# Fitting a nanobody to the helical face of a HEPN domain

How does a binder cover a greasy patch of helix without stranding the polar groups around it? This site on a HEPN domain protein from Syntrophaceticus schinkii mixes leucine, isoleucine and valine with amides and charged side chains. Burying the former pays, while the latter give up water reluctantly unless offered a new partner.

Target sequence: MEKDTLIIYWVETANRDYETMLNLYKSRDYLWSLFIGHLVIEKLIKAVYVKNINDNPPRTHDLLRLAERAKIHTTEEQKDTLDLITTFNLKSASK

The starting binder is a 112-residue nanobody: EVQLVESGGGLVQAGGSLRLSCVASGITISNSAMAWYRQPPGNERDWVATIFRIFTLYADSVKGRFTVSRDNAKNTLYLQMNSLEPEDTATYYCWDFNRSIWGQGTLVTVSS

Co-folded model of the target and the binder:
Amino acid sequence: MEKDTLIIYWVETANRDYETMLNLYKSRDYLWSLFIGHLVIEKLIKAVYVKNINDNPPRTHDLLRLAERAKIHTTEEQKDTLDLITTFNLKSASK
Amino acid sequence: EVQLVESGGGLVQAGGSLRLSCVASGITISNSAMAWYRQPPGNERDWVATIFRIFTLYADSVKGRFTVSRDNAKNTLYLQMNSLEPEDTATYYCWDFNRSIWGQGTLVTVSS
Repeated sequence: MEKDTLIIYWVETANRDYETMLNLYKSRDYLWSLFIGHLVIEKLIKAVYVKNINDNPPRTHDLLRLAERAKIHTTEEQKDTLDLITTFNLKSASK
Repeated sequence: EVQLVESGGGLVQAGGSLRLSCVASGITISNSAMAWYRQPPGNERDWVATIFRIFTLYADSVKGRFTVSRDNAKNTLYLQMNSLEPEDTATYYCWDFNRSIWGQGTLVTVSS
């Protein structure tokens, strides 16, 4: 129940972010659209982690470490992107 | 009455290919994060791949060999499996993250 509730929260908010990403793309706000797209990926990685590993994920914003612990395949380019997203979220988020 | 029904499993020789299908009924999966899992004989269920909108994630063990896709008009999730190995032998299940439901499974046997 609690695990499933958390997973559902992340995938539902990923849906809202996806629509925002599309709207920004249509408005030609490509940098912001790309940033929001990476937030969608973050939420998907968290959902996969909770489902596959346990319902007590690390309270880290280090997305690359989270993906590696979930055994999600990452390329060197994806690793660099996840590090950038992690740095960005630490500066902008209060949650 | 919501259900996910997998099909397309069977016996295939190593190096071969199969395409699995997961048909959803009673729900629409276009906005769901959908996944494939597999359970090798005598083992726990292992994650294989996830698809959400245009985004896909793959386990290291299948990257480059398996492709997850979705046909929203048919409300169907697919798994294309290429370069199959005996270690891919398992019952394959689809999973809907948004609704926390499993399919019934389809058996894939890869012979050497």

Every structure and binding effect here is a model's prediction, not an experimental finding. Residues are numbered sequentially along each chain rather than by an antibody scheme. Each step makes one mutation in the parent sequence, the best design up to that point.

## CDR2 and the face toward target Lys51

Is L57Y, in CDR2, expected to enhance or reduce affinity?

Result: It is expected to reduce it greatly. Binder Leu57 rests against target Leu44 and Ile72, and with tyrosine the complex has no reliable pose. A longer, rigid ring with a polar tip probably fits this hydrophobic spot poorly. Leucine stays.

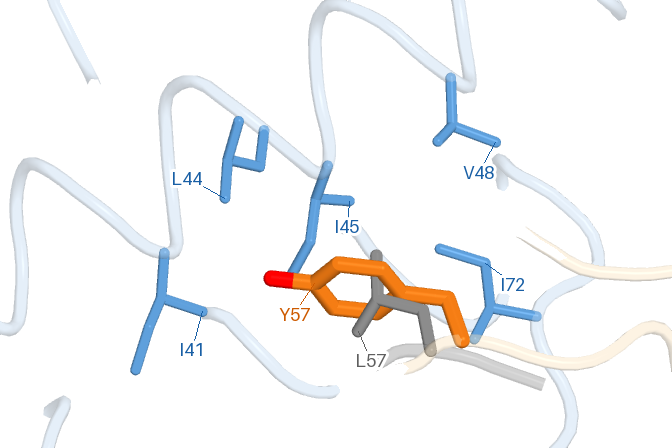
L57Y near target Leu44, Val48 and Ile72, with the old side chain gray, the new one orange and the target's residues blue. Here and below, any dashes link polar atoms that lie close in one sampled model; the discussion ignores those that don't recur across predictions.

Is W95R, at the base of CDR3, a gain-of-affinity mutation?

Result: No, predicted affinity falls. Binder Trp95 lies against target Lys51, whereas arginine finds no lasting contact, and binder Tyr37 and Trp102 lose their packing on that lysine too. Aromatic rings suit lysine's carbon chain and charged tip; another positive charge likely repels it. Tryptophan stays.

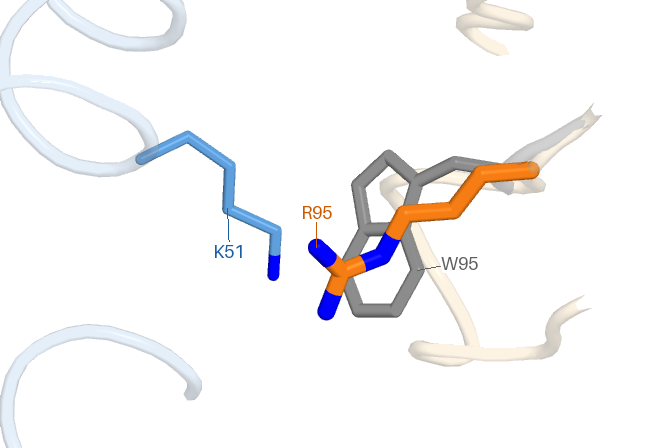
W95R beside target Lys51.

## The loops around target Val11 and Asn15

Does the CDR1 variant N31P bind less well than the parent sequence?

Result: No, it is predicted to bind about as well. Binder Asn31 hydrogen-bonds to target Asn15 through its backbone, and proline keeps that bond, so the side chain seems to matter little. Without a gain, the mutation is set aside.

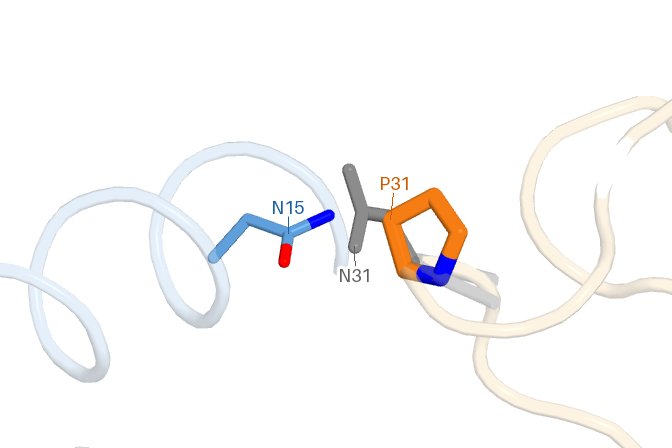
N31P beside target Asn15.

What's the verdict on R53M, in CDR2?

Result: Very unfavourable, with far weaker predicted binding. Binder Arg53 hydrogen-bonds to target Asn15, leans on Tyr18 and forms a salt bridge with Glu19. Methionine offers a flexible chain without the charged, hydrogen-bonding tip, which may be why no convincing pose emerges. Arginine stays.

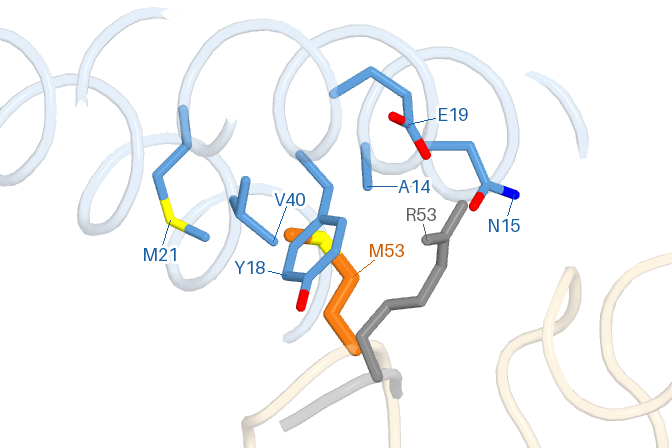
R53M laid onto the earlier design's pose, near target Asn15, Tyr18 and Glu19.

Should we expect N98H, in CDR3, to raise or lower affinity?

Result: It is expected to lower it. Binder Asn98 touches target Val11, while histidine lies against Glu12 instead, and binder Phe52 loses contact with target Tyr18. The ring may be a poor shape for sitting on the valine. The parent sequence stands.

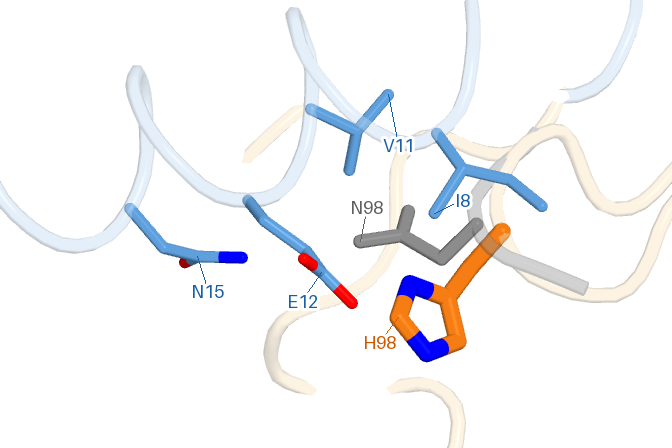
N98H near target Val11 and Glu12.

Does F52Y, in CDR2, bring a gain of affinity?

Result: Yes, predicted affinity improves. Binder Phe52 sits among target Ala14, Asn15, Tyr18, Val40 and Leu44. Tyrosine keeps this packing except on Tyr18, and adds hydrogen bonds to the backbone of Ala14 and Asn15 and to the Asn15 side chain. The pocket appears to reward a ring whose hydroxyl can reach its polar edge.

The neighbours adjust as well. Binder Asn98 gains a hydrogen bond to target Glu12, while binder Ala33 leaves target Val11 and binder Phe55 leaves target Val40 and Leu44. F52Y enters the parent sequence.

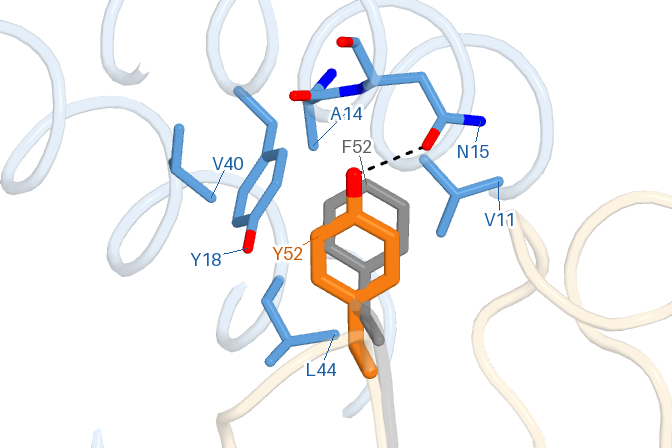
F52Y among target Ala14, Asn15, Tyr18, Val40 and Leu44.

## CDR3 and CDR1 along the target's first helix

Does the CDR3 variant F97Y bind less well than the parent sequence?

Result: No, it is predicted to bind better. Binder Phe97 contacts target Ile7, Val48 and Lys51. Tyrosine holds these and extends to Val11 and Ala47, while binder Ser100 comes to rest on target Asp4. No new hydrogen bond appears, so the benefit plausibly comes from filling the space between helices more fully. F97Y is carried forward alongside F52Y.

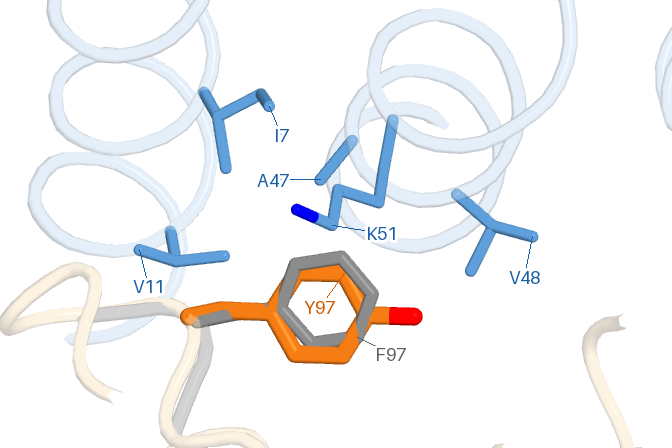
F97Y among target Ile7, Val11, Ala47, Val48 and Lys51.

What's the verdict on N98L, next door in CDR3?

Result: Neutral, with predicted binding about unchanged. Leucine gives up asparagine's hydrogen bond to target Glu12 but stays on Val11 and reaches Ile8; binder Phe55 also regains target Val40. Added hydrophobic contact may offset the lost polar one. The parent sequence keeps Asn98.

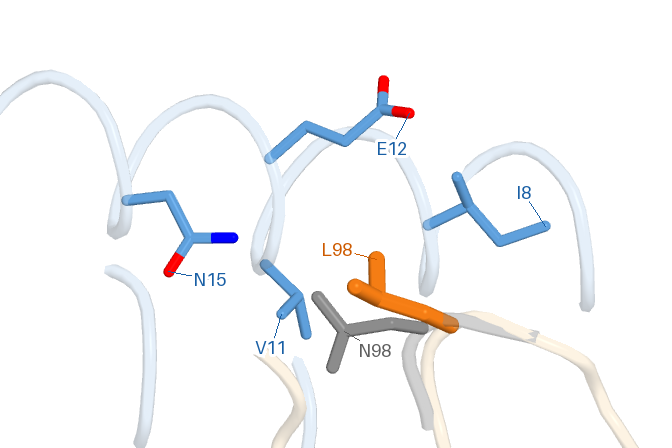
N98L near target Ile8, Val11 and Glu12.

Is N31S, in CDR1, expected to enhance or reduce affinity?

Result: It is expected to do neither. Serine, like asparagine and proline, makes the backbone hydrogen bond to target Asn15. That such different residues serve equally suggests the main chain does the work. Asn31 remains.

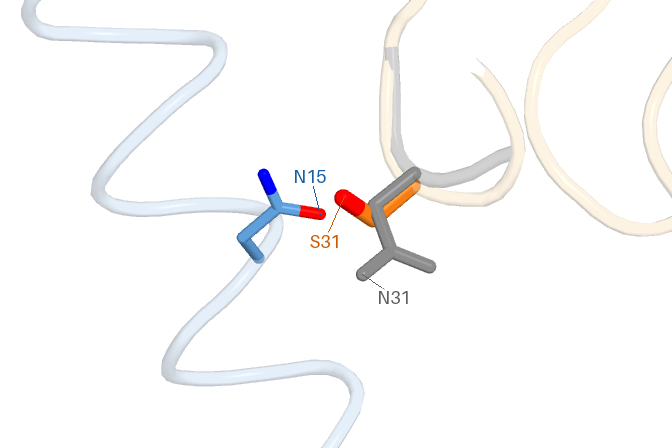
N31S beside target Asn15.

Is S100Q, in CDR3, a gain-of-affinity mutation?

Result: No, computed affinity is essentially unchanged. Binder Ser100 touches target Asp4, and the longer glutamine also reaches Ile8, while binder Phe55 picks up target Val40. Perhaps a flexible side chain at the rim buries too little to matter. Serine is kept.

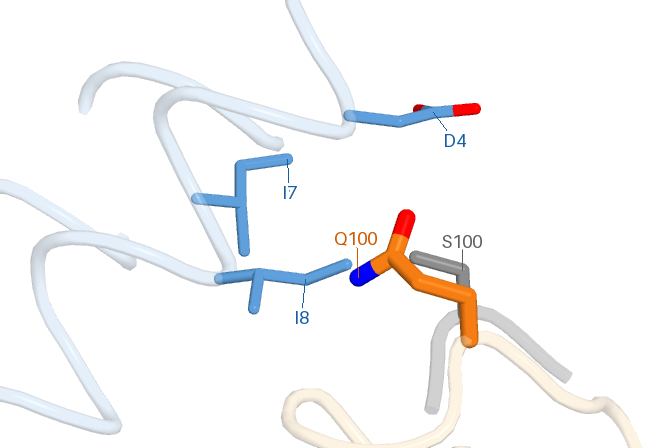
S100Q near target Asp4, Ile7 and Ile8.

## Along the CDR2 loop

Does the R53L variant bind less well than the parent sequence?

Result: Yes, it is predicted to bind less well. Leucine preserves arginine's contact with target Tyr18 but neither the hydrogen bond to Asn15 nor the salt bridge to Glu19. Binder Tyr52 also slips off target Val40. As with methionine, hydrophobic bulk seems no substitute for the polar tip, and Arg53 stays.

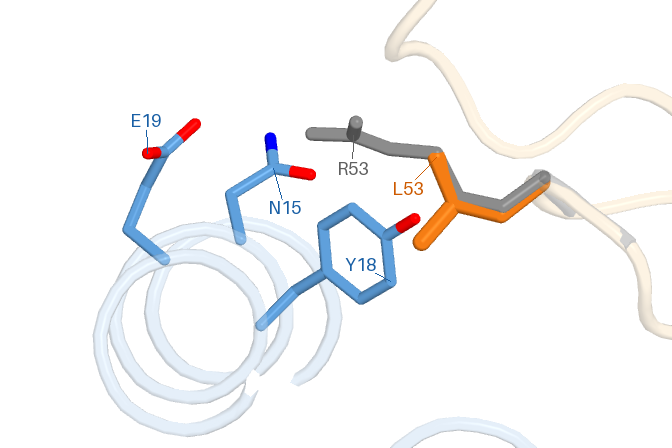
R53L near target Asn15, Tyr18 and Glu19.

What's the verdict on A59V?

Result: Neutral, as modelled binding hardly moves. Binder Ala59 only grazes target Lys71 and His73, and valine does no more. The side chain is probably too peripheral for added bulk to count, and the mutation is not adopted.

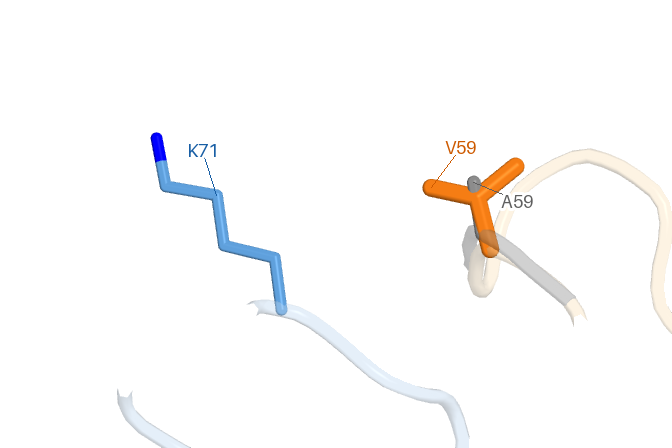
A59V near target Lys71.

Is F55P expected to strengthen or weaken binding?

Result: It is expected to weaken it. In the current parent sequence, binder Phe55 covers target Ile41 and Leu44; proline reaches only Leu44. Although binder Ile54 gains contact with target Tyr18, binder Tyr52 loses its packing and hydrogen bond at target Ala14, and binder Arg53 its bond to target Asn15. Proline likely both removes hydrophobic surface and distorts the loop. Phenylalanine stays.

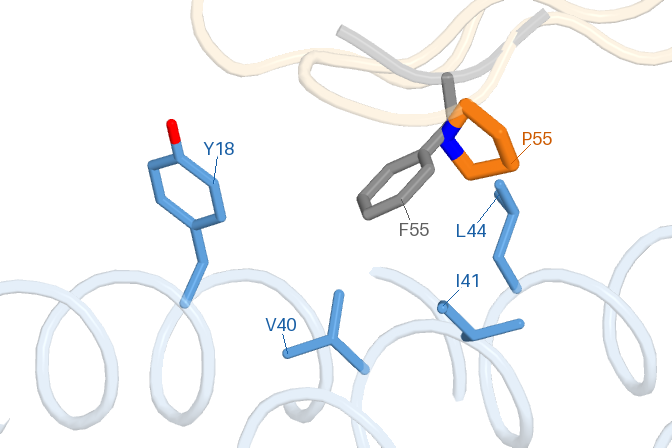
F55P near target Tyr18, Val40, Ile41 and Leu44.

Does R53V bring a gain of affinity?

Result: No, predicted affinity drops sharply. Valine touches target Tyr18 but forfeits arginine's bonds to Asn15 and Glu19. Binder Tyr52 trades its hold on target Ala14 for contact with Tyr18, and binder Tyr97 leaves target Lys51.

Methionine, leucine and valine all point to the value of arginine's polar bonds, though the contacts do not fully explain why leucine costs least. Arg53 is retained.

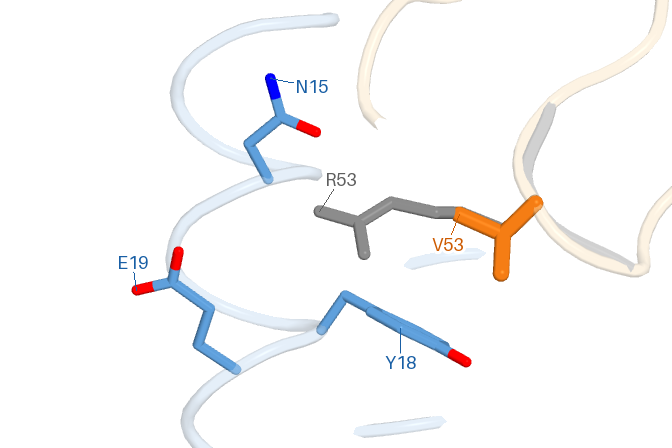
R53V near target Asn15, Tyr18 and Glu19.

## CDR3 beside target Val11 and Glu12

Does the N98T variant bind less well than the parent sequence?

Result: Yes, its predicted binding is weaker. Threonine loses asparagine's hydrogen bond to target Glu12 and only brushes Ile8 and Val11. Unlike leucine, it seems too short to compensate through packing. Asparagine stays.

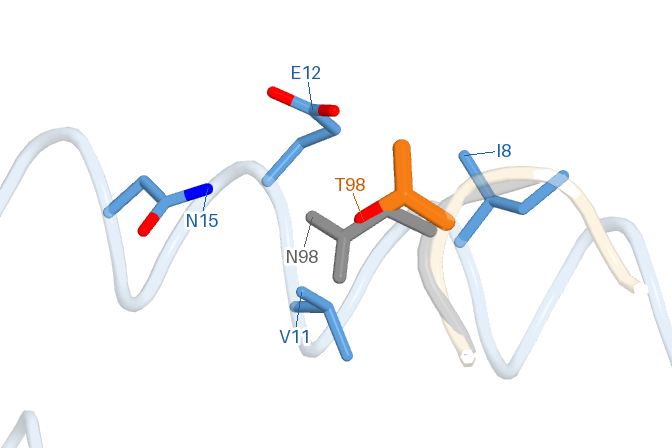
N98T near target Ile8, Val11 and Glu12.

What's the verdict on N98D?

Result: Unfavourable, with weaker predicted binding. Aspartate remains on target Val11 but hydrogen-bonds to Asn15 instead of Glu12. Binder Asn31 loses its own bond to target Asn15, and binder Tyr52 leaves target Val40. Since aspartate closely matches asparagine in shape, the likely cause is its negative charge beside the target's glutamate. The mutation is dropped.

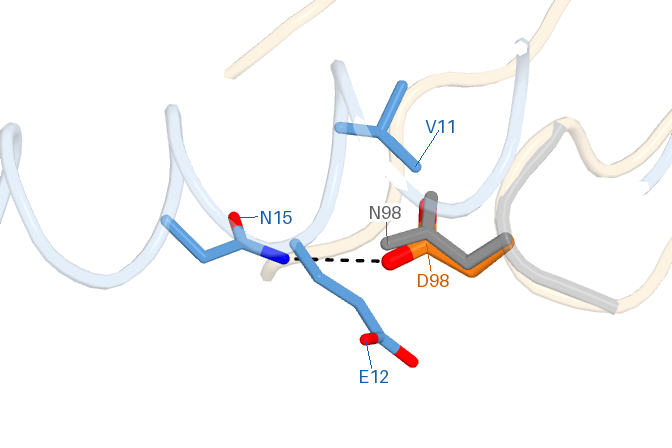
N98D near target Val11, Glu12 and Asn15.

## What this target wants

The best design overall carries F52Y+F97Y. It is predicted to bind better than the starting nanobody, with moderate confidence in the modelled interface.

Final sequence: EVQLVESGGGLVQAGGSLRLSCVASGITISNSAMAWYRQPPGNERDWVATIYRIFTLYADSVKGRFTVSRDNAKNTLYLQMNSLEPEDTATYYCWDYNRSIWGQGTLVTVSS

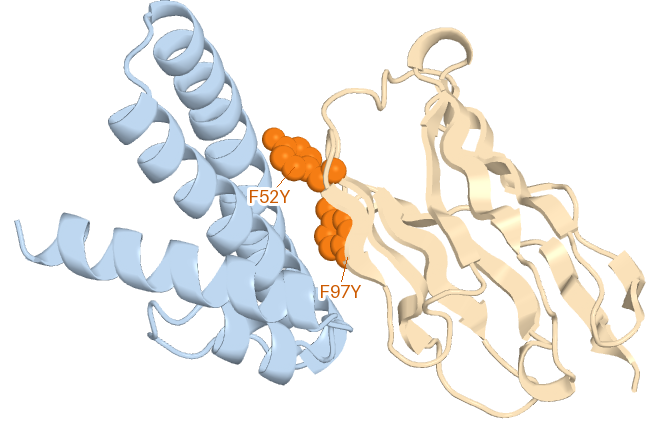
The whole final complex, with the target pale blue, the binder pale orange and the side chains changed by F52Y+F97Y as orange spheres.

The predictions favour tyrosine at binder position 52, pairing a packed ring with hydrogen bonds at target Ala14 and Asn15, and at 97, filling the space around target Ile7, Val11 and Val48. They favour arginine at 53 facing target Glu19, phenylalanine at 55 and leucine at 57 over target Leu44, and tryptophan at 95 against target Lys51. Position 98 does best with an uncharged side chain seated on target Val11, either asparagine or leucine.

Binder Tyr37, Trp47, Tyr58, Asp60, Lys63 and Trp102 complete the contact across the stretch from target Val48 to His73, but go untested. Positions 31, 59 and 100 tolerate the changes tried without predicted benefit.

The predictions discourage nonpolar replacements at binder position 53, proline at 55, tyrosine at 57, a positive charge at 95, and histidine, threonine or aspartate at 98. On this surface, an added hydroxyl or extra bulk appears to help only where the target offers a partner or room for it.